Biochemist: How does a nanobody grip a mostly helical surface where charged, aromatic and aliphatic side chains sit close together? That is the problem on the transposon Tn10 TetD protein.

The target sequence is MDWIERLNEAIRYIEENLTGEIEYEKLGQIACCSAYHFQRMFAYIASMPLSEYIRKRKMSLAAVDLQGNDAKIIDVAAKYGYASPTAFNRAFQSVHGVNPSSVKSEGIAIKSFPPITIKITVKDLLIKVK

The starting nanobody is DVQLVESGGGLVQPGGSLRLSCAYSGSTFGIYAMDWYRQAPGKERELVAGITLSDDPSADSTNYADSVKGRFTISRDSAKNTVYLQMNSLKPEDTAVYYCNANRMYRGRSYDYWGQGTQVTVSS

Co-folded model of the target and the binder:
């Protein structure tokens, strides 16, 4: 399995665990490097920090959940691992620019942030090991 | 637009301890890693320790140069926007200027910030 395949497998692990616990050591194991080096490599390749990617993905799924049926904000926050509605609201607003309640009550269309897939040449990937 | 201020350097005897601090301020959104480097006279700057910054501080990952493992510890206090380097069992070969470094990614652009440095001297 080449390193691009390992990186995309790590991204699949993230996607499969957005409603559960994402273990950063597991990401390193999949990518055959430390969790420290994985996060730096991810930021370089994705042009986005890992924590920001995860937050954007969770908030995109949360927006869909809030648009459906009678979902409660507190339950959606808990589903994506937020300890409080306040923390969830801040994360949601930072990603979407609106409060979660506005999505529920006003039906505002939310631009979703999709999963990424890495397709790059070996020459384009120069990772400084720290 | 990110400012880094190191402190805590000084003169210490072999076997002693120092704690370095790096306070970061300004446009800090998107900082994902903070590192300590050092440079001794006539040598290249080298990584000493690094820490990744996640939304959950318990998920931070660390890295250490082999020469400092077990003696140095990097940590952070996100409430104070400060990264620490605890240096124990100091040796003369640890004498160097220590630099704080921050890596930031914002809107697809990479930024790299350096402090002014703080001198650590380990000598009898």
């Amino acid at each position: 399995m080449d390193w691009i395949e390992r990186l995309n497998e790590a991204i699949r692990y993230i996607e499969e665990n957005l409603t559960g616990e994402i273990e950063y050591e597991k990401l390193g194991q999949i990518a055959c490097c430390s969790a420290y080096h994985f996060q730096r490599m991810f930021a370089y390749i994705a042009s986005m920090p890992l924590s920001e990617y995860i937050r954007k993905r969770k908030m995109s799924l949360a927006a869909v959940d809030l648009q459906g049926n009678d979902a409660k904000i507190i339950d959606v926050a808990a589903k994506y691992g937020y300890a409080s509605p306040t923390a969830f609201n801040r994360a949601f607003q930072s990603v979407h620019g609106v409060n979660p309640s506005s999505v529920k009550s006003e039906g505002i269309a939310i631009k979703s942030f999709p999963p990424i897939t890495i397709k790059i040449t070996v020459k384009d990937l120069l990772i400084k090991v720290k | 637009d990110v400012q880094l201020v190191e402190s805590g350097g000084g003169l210490v005897q072999p076997g002693g301890s120092l704690r370095l601090s790096c306070a970061y301020s300004g446009s800090t959104f998107g900082i994902y890693a903070m590192d300590w480097y050092r440079q001794a006279p006539g040598k290249e700057r080298e990584l000493v320790a690094g820490i990744t910054l996640s939304d959950d501080p318990s998920a931070d990952s660390t890295n250490y140069a082999d020469s400092v493992k077990g003696r140095f510890t990097i940590s952070r206090d996100s409430a104070k926007n400060t990264v620490y380097l605890q240096m124990n069992s100091l040796k003369p070969e640890d004498t160097a200027v220590y630099y704080c470094n921050a890596n930031r990614m914002y809107r697809g652009r990479s930024y790299d910030y350096w402090g002014q440095g703080t001198q650590v001297t380990v000598s009898s």

Structural biologist: It has to cover the nonpolar parts without leaving buried charges unpaired. All structures and outcomes here are computed by a model, and no binding has been measured. Numbering is sequential along each chain, with no antibody scheme. Each mutant is compared with the template, the best design so far.

Biochemist: Take D55T, in the binder's CDR2. Asp55 forms a salt bridge with the target's Arg55, which happens to share its number.

Structural biologist: That mutant ranks far worse, and the model cannot place it with confidence. Threonine is neutral, so the likely cause is the missing charge pair.

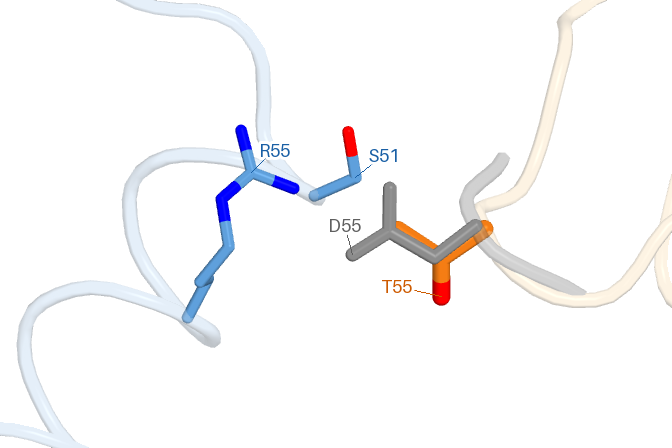
D55T overlaid on the template's pose near target Ser51 and Arg55, with the old side chain gray, the new one orange and target residues blue. These views use one predicted model apiece and draw its polar contacts as dashes; some don't hold up in repeat predictions, and the text doesn't count them.

Biochemist: What about Y32T in CDR1? The tyrosine rests against the target's Ala43 and Pro49.

Structural biologist: A large predicted loss, with no reliable binding geometry. Threonine is probably too short to cover the nonpolar patch that the ring reaches.

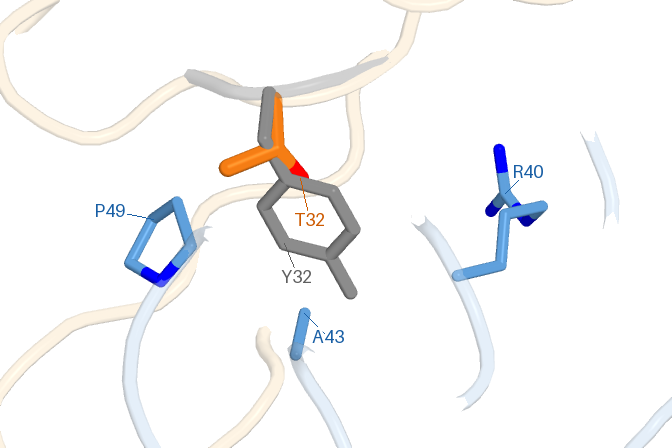
Y32T overlaid on the template's pose, with target Arg40, Ala43 and Pro49.

Biochemist: And D55Y, where a ring replaces the carboxylate paired with target Arg55?

Structural biologist: It underperforms badly in silico, and its placement is uncertain. An aromatic ring can stack against arginine, but that apparently cannot substitute for the charge here.

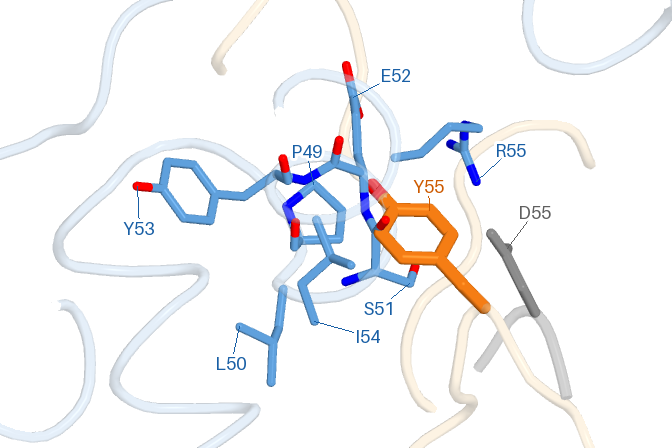
D55Y overlaid on the template's pose, beside the target stretch from Pro49 to Arg55.

Biochemist: F29L comes with D35Y, both in CDR1. Phe29 only grazes target Arg55, while Asp35 hydrogen-bonds to target Tyr36 and forms salt bridges with Arg40 and Lys130.

Structural biologist: The calculation strongly disfavors the pair and gives no trustworthy complex. I suspect the loss of an acid among basic residues, but the two replacements cannot be separated.

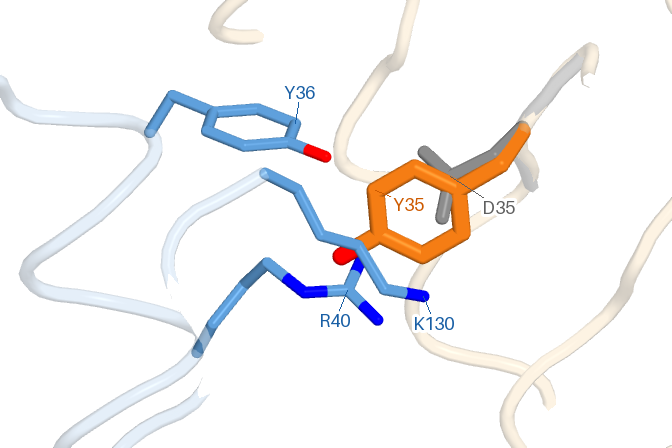
D35Y overlaid on the template's pose, with target Tyr36, Arg40 and Lys130.

Biochemist: What happens with Y32E and T52G? Tyr32 covers target Ala43 and Pro49. Thr52, in CDR2, lies against target Tyr36 and Gln39 and hydrogen-bonds to the glutamine.

Structural biologist: This ranks far worse, with no dependable pose. Glutamate would bring charge to a nonpolar patch, and glycine removes the threonine's side chain altogether. Either could be responsible.

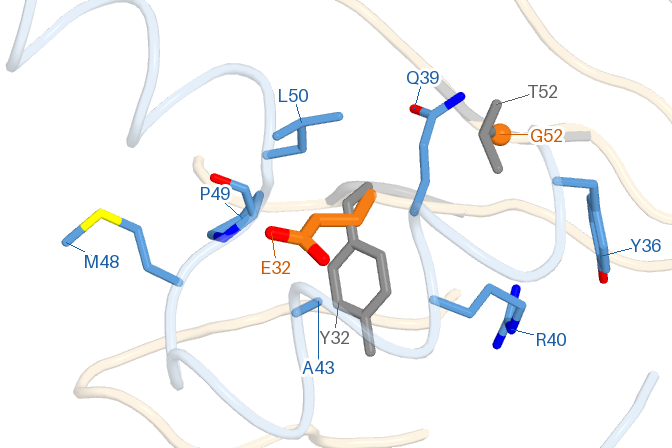
Y32E and T52G overlaid on the template's pose, with target residues including Tyr36, Gln39, Ala43 and Pro49.

Biochemist: Consider Y32W with S54N. The first changes that same ring over Ala43 and Pro49. Ser54, in CDR2, just brushes the target's Tyr24 and Ser51.

Structural biologist: A predicted gain, and this mutant becomes the template. Trp32 keeps the old contacts and extends to target Gln39 and Arg40, while Asn54 settles against Tyr24. The binder's Asn103 loses its hydrogen bond to Arg40. Broader contact plausibly outweighs that, though this comparison cannot say which replacement matters.

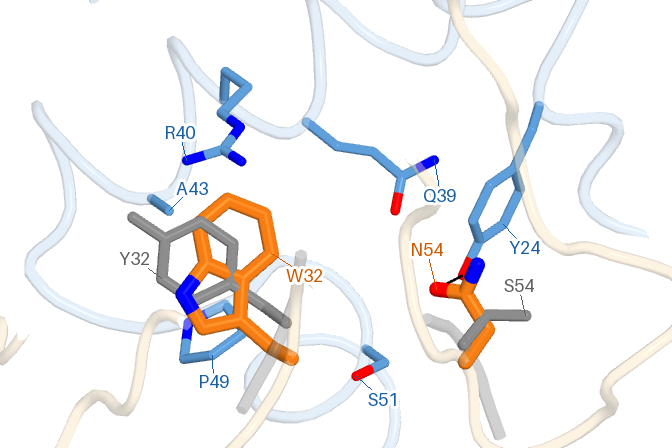
Y32W and S54N, with target Tyr24, Gln39, Arg40, Ala43, Pro49 and Ser51.

Biochemist: On that template, how do G50D and D55E fare? Gly50, in CDR2, has marginal contact with target Tyr36, and Asp55 still pairs with Arg55.

Structural biologist: They are heavily disfavored, and the nanobody docks differently. Asp50 hydrogen-bonds to Tyr36 and lies against Arg40 in a salt bridge, but Glu55 finds no lasting partner. The new acid may pull the binder out of register, or glutamate may be too long. An attractive new contact does not guarantee a better interface.

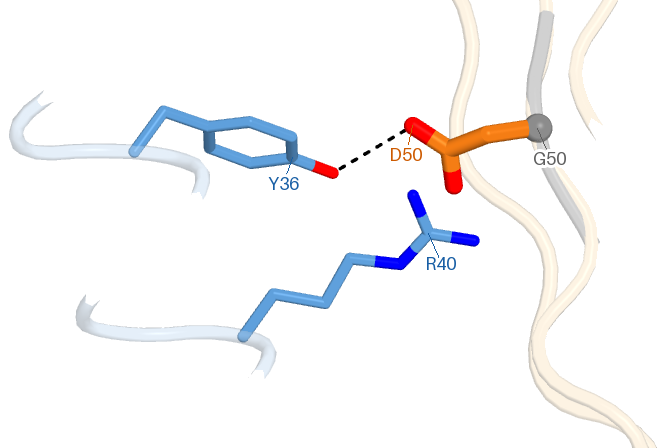
G50D with target Tyr36 and Arg40, the template overlaid on the mutant's pose.

Biochemist: In CDR3, Met105 lies across the target's Ala43, Ser47, Met48 and Pro49. What does M105L do?

Structural biologist: It ranks worse, so methionine stays. Leucine touches the same residues, which leaves the drop unexplained by contacts. Its branched shape may fit a little differently from the flexible methionine.

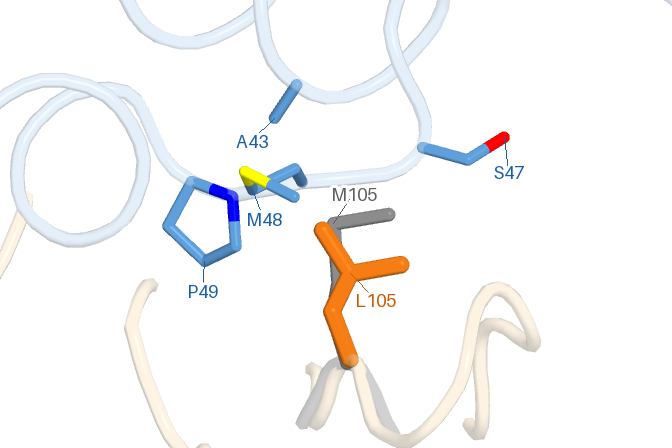
M105L with target Ala43, Ser47, Met48 and Pro49.

Biochemist: Now D35Y with G50H. In this template Asp35 bonds to target Tyr36 and Arg40, and Gly50 skims Tyr36.

Structural biologist: The predicted loss is large, and no convincing arrangement emerges. Two rings may crowd this spot while depriving Arg40 of its countercharge. Both mutants containing Tyr35 fare poorly, though each has a second replacement.

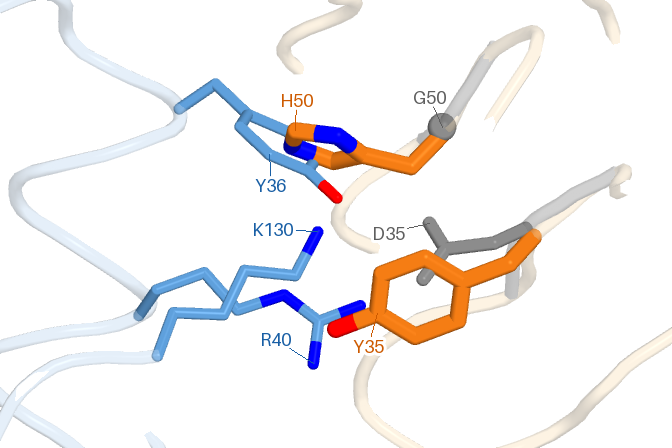
D35Y and G50H overlaid on the template's pose, with target Tyr36, Arg40 and Lys130.

Biochemist: What of I51V with D55G? Ile51, in CDR2, hardly reaches target Tyr36, and Asp55 holds the bridge to Arg55.

Structural biologist: That mutant underperforms by a wide margin and adopts another pose. Val51 now grazes target Arg90, and Gly55 makes no consistent contact. Losing the bridge is the likelier cause, given the single replacements of Asp55.

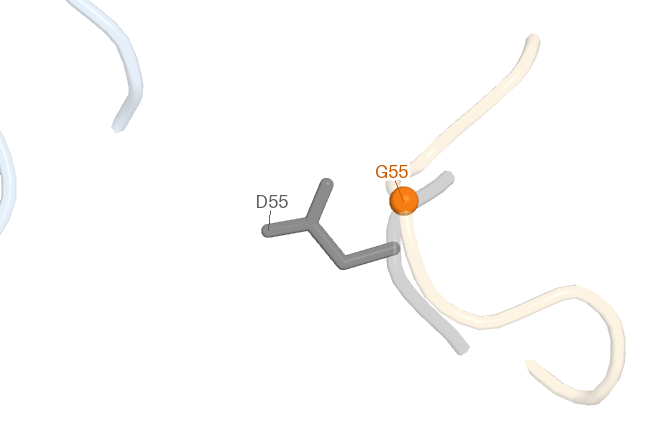
D55G with the template overlaid on the mutant's pose, and no target residue near enough to draw.

Biochemist: W32Y restores the original ring while keeping Asn54. Trp32 touches target Gln39, Arg40, Ala43 and Pro49.

Structural biologist: The ranking is essentially unchanged, and the template keeps tryptophan. Tyr32 gives up Gln39 but touches the others, and the binder's Asn103 regains its hydrogen bond to Arg40. Either ring seems to serve, which suggests that Asn54 supplies much of the earlier gain.

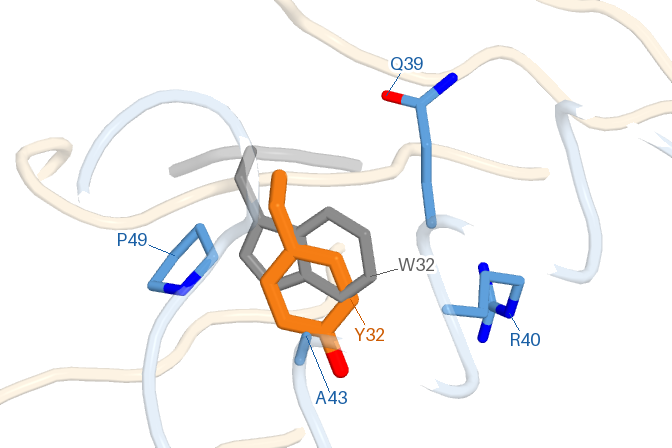
W32Y with target Gln39, Arg40, Ala43 and Pro49.

Biochemist: Suppose W32Y, on that same patch, is joined by D112A. Asp112, in CDR3, has no persistent contact with the target.

Structural biologist: Then the design ranks far worse and cannot be positioned reliably. Since W32Y alone is neutral, this points to D112A, at least alongside Tyr32. Interface contacts do not explain it; perhaps Asp112 supports the shape of CDR3.

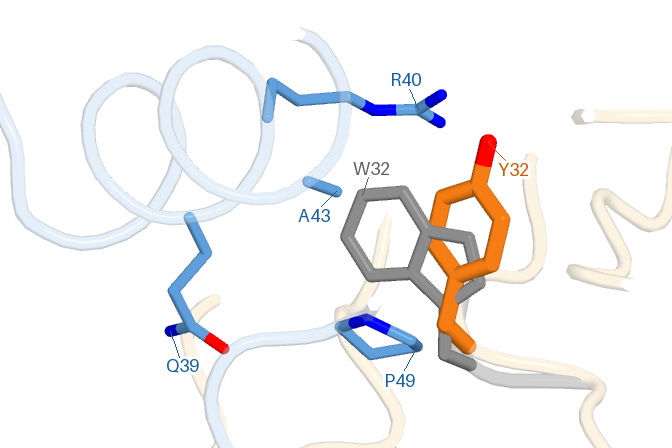
W32Y from the double mutant, overlaid on the template's pose with target Gln39, Arg40, Ala43 and Pro49.

Biochemist: How about D55N with G108P? Asp55 is the partner of target Arg55, and Gly108, in CDR3, lightly touches target Ser47.

Structural biologist: The calculation disfavors them sharply, leaving the docking unresolved. Asparagine keeps aspartate's size but not its charge, so this fits a need for the salt bridge. Proline could also distort CDR3, however.

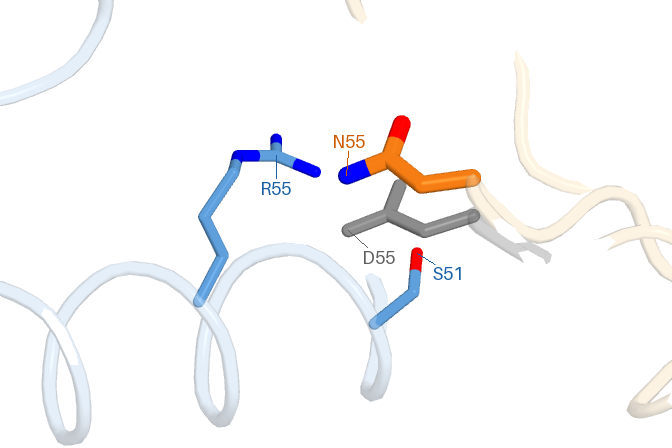
D55N overlaid on the template's pose, with target Ser51 and Arg55.

Biochemist: And A33I in CDR1? The alanine makes only glancing contact with target Arg40.

Structural biologist: It outperforms the template in silico and is carried forward, joining Trp32 and Asn54. Ile33 nestles against target Tyr36 and Arg40. It probably fills space beside the aromatic ring and the arginine's aliphatic stem, which offers a nonpolar surface despite its charged tip.

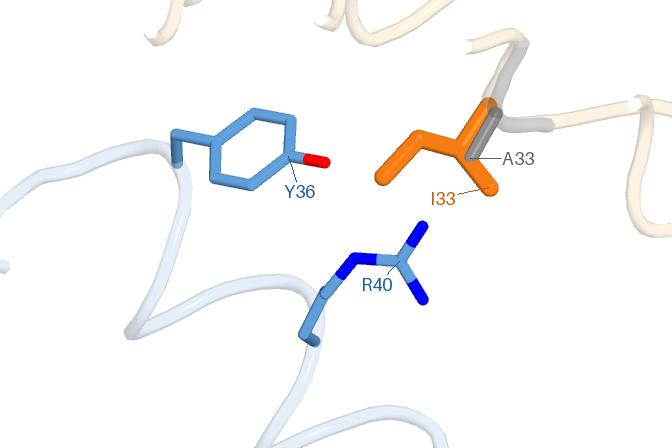
A33I with target Tyr36 and Arg40.

Biochemist: With Ile33 present, what does M105L do? Methionine still spans target Ala43, Ser47, Met48 and Pro49.

Structural biologist: This time it ranks about level, and Met105 is retained. Leucine again makes the same contacts, so they do not reveal why the penalty disappears. Its cost seems to depend on the rest of the binder, and it helps in neither setting.

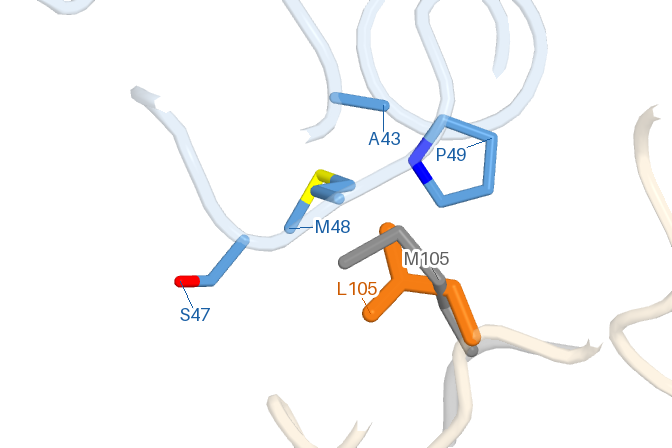
M105L in the Ile33 background, with target Ala43, Ser47, Met48 and Pro49.

Biochemist: Take I51Y with N54R. Ile51 sits at the fringe of target Tyr36, and Asn54 leans on Tyr24.

Structural biologist: A steep predicted loss, without a credible pose. Arginine would add bulk and positive charge beside the Asp55 bridge, while tyrosine at 51 might disturb the base of CDR2. Neither is tested alone.

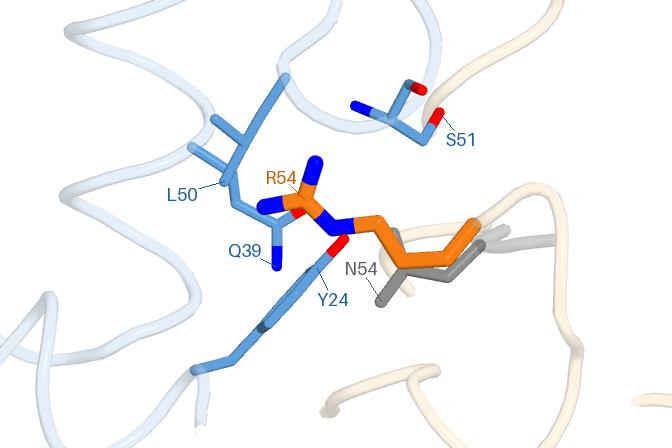
N54R overlaid on the template's pose, with target Tyr24, Gln39, Leu50 and Ser51.

Biochemist: Which design comes out best overall?

Structural biologist: The one carrying Y32W, A33I and S54N. It ranks far better than the starting nanobody, although its predicted interface is only moderately confident.

Its sequence is DVQLVESGGGLVQPGGSLRLSCAYSGSTFGIWIMDWYRQAPGKERELVAGITLNDDPSADSTNYADSVKGRFTISRDSAKNTVYLQMNSLKPEDTAVYYCNANRMYRGRSYDYWGQGTQVTVSS

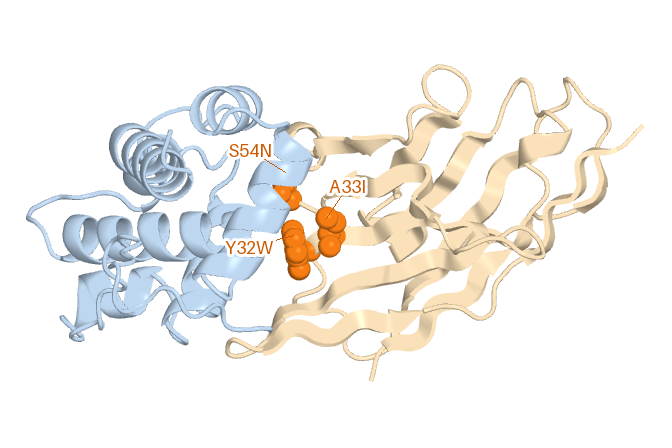
The final complex, with the target pale blue, the binder pale orange and side chains that differ from the start as orange spheres.

Biochemist: So what does this target want from a binder?

Structural biologist: The predictions favor acids facing its arginines, with close packing around them. Aspartate at binder position 55, paired with target Arg55, has the strongest support. Asp35 appears to do similar work at Arg40 and Tyr36, though it is never changed alone.

They also favor an aromatic ring at 32 over Ala43 and Pro49, isoleucine at 33 against Tyr36 and Arg40, and asparagine at 54 against Tyr24. Position 105 suits a hydrophobic chain along the Ser47 to Pro49 loop, with methionine the safer choice. Thr52 and framework Ser61 and Asn63 complete the modelled contact around target Ala35, Tyr36 and Gln39.

The calculation argues against removing the charge at 55, shrinking the ring at 32, or putting alanine at 112, even though that residue has no steady target contact. Larger residues at 50 and 51 also look risky, but that evidence comes only from double mutants.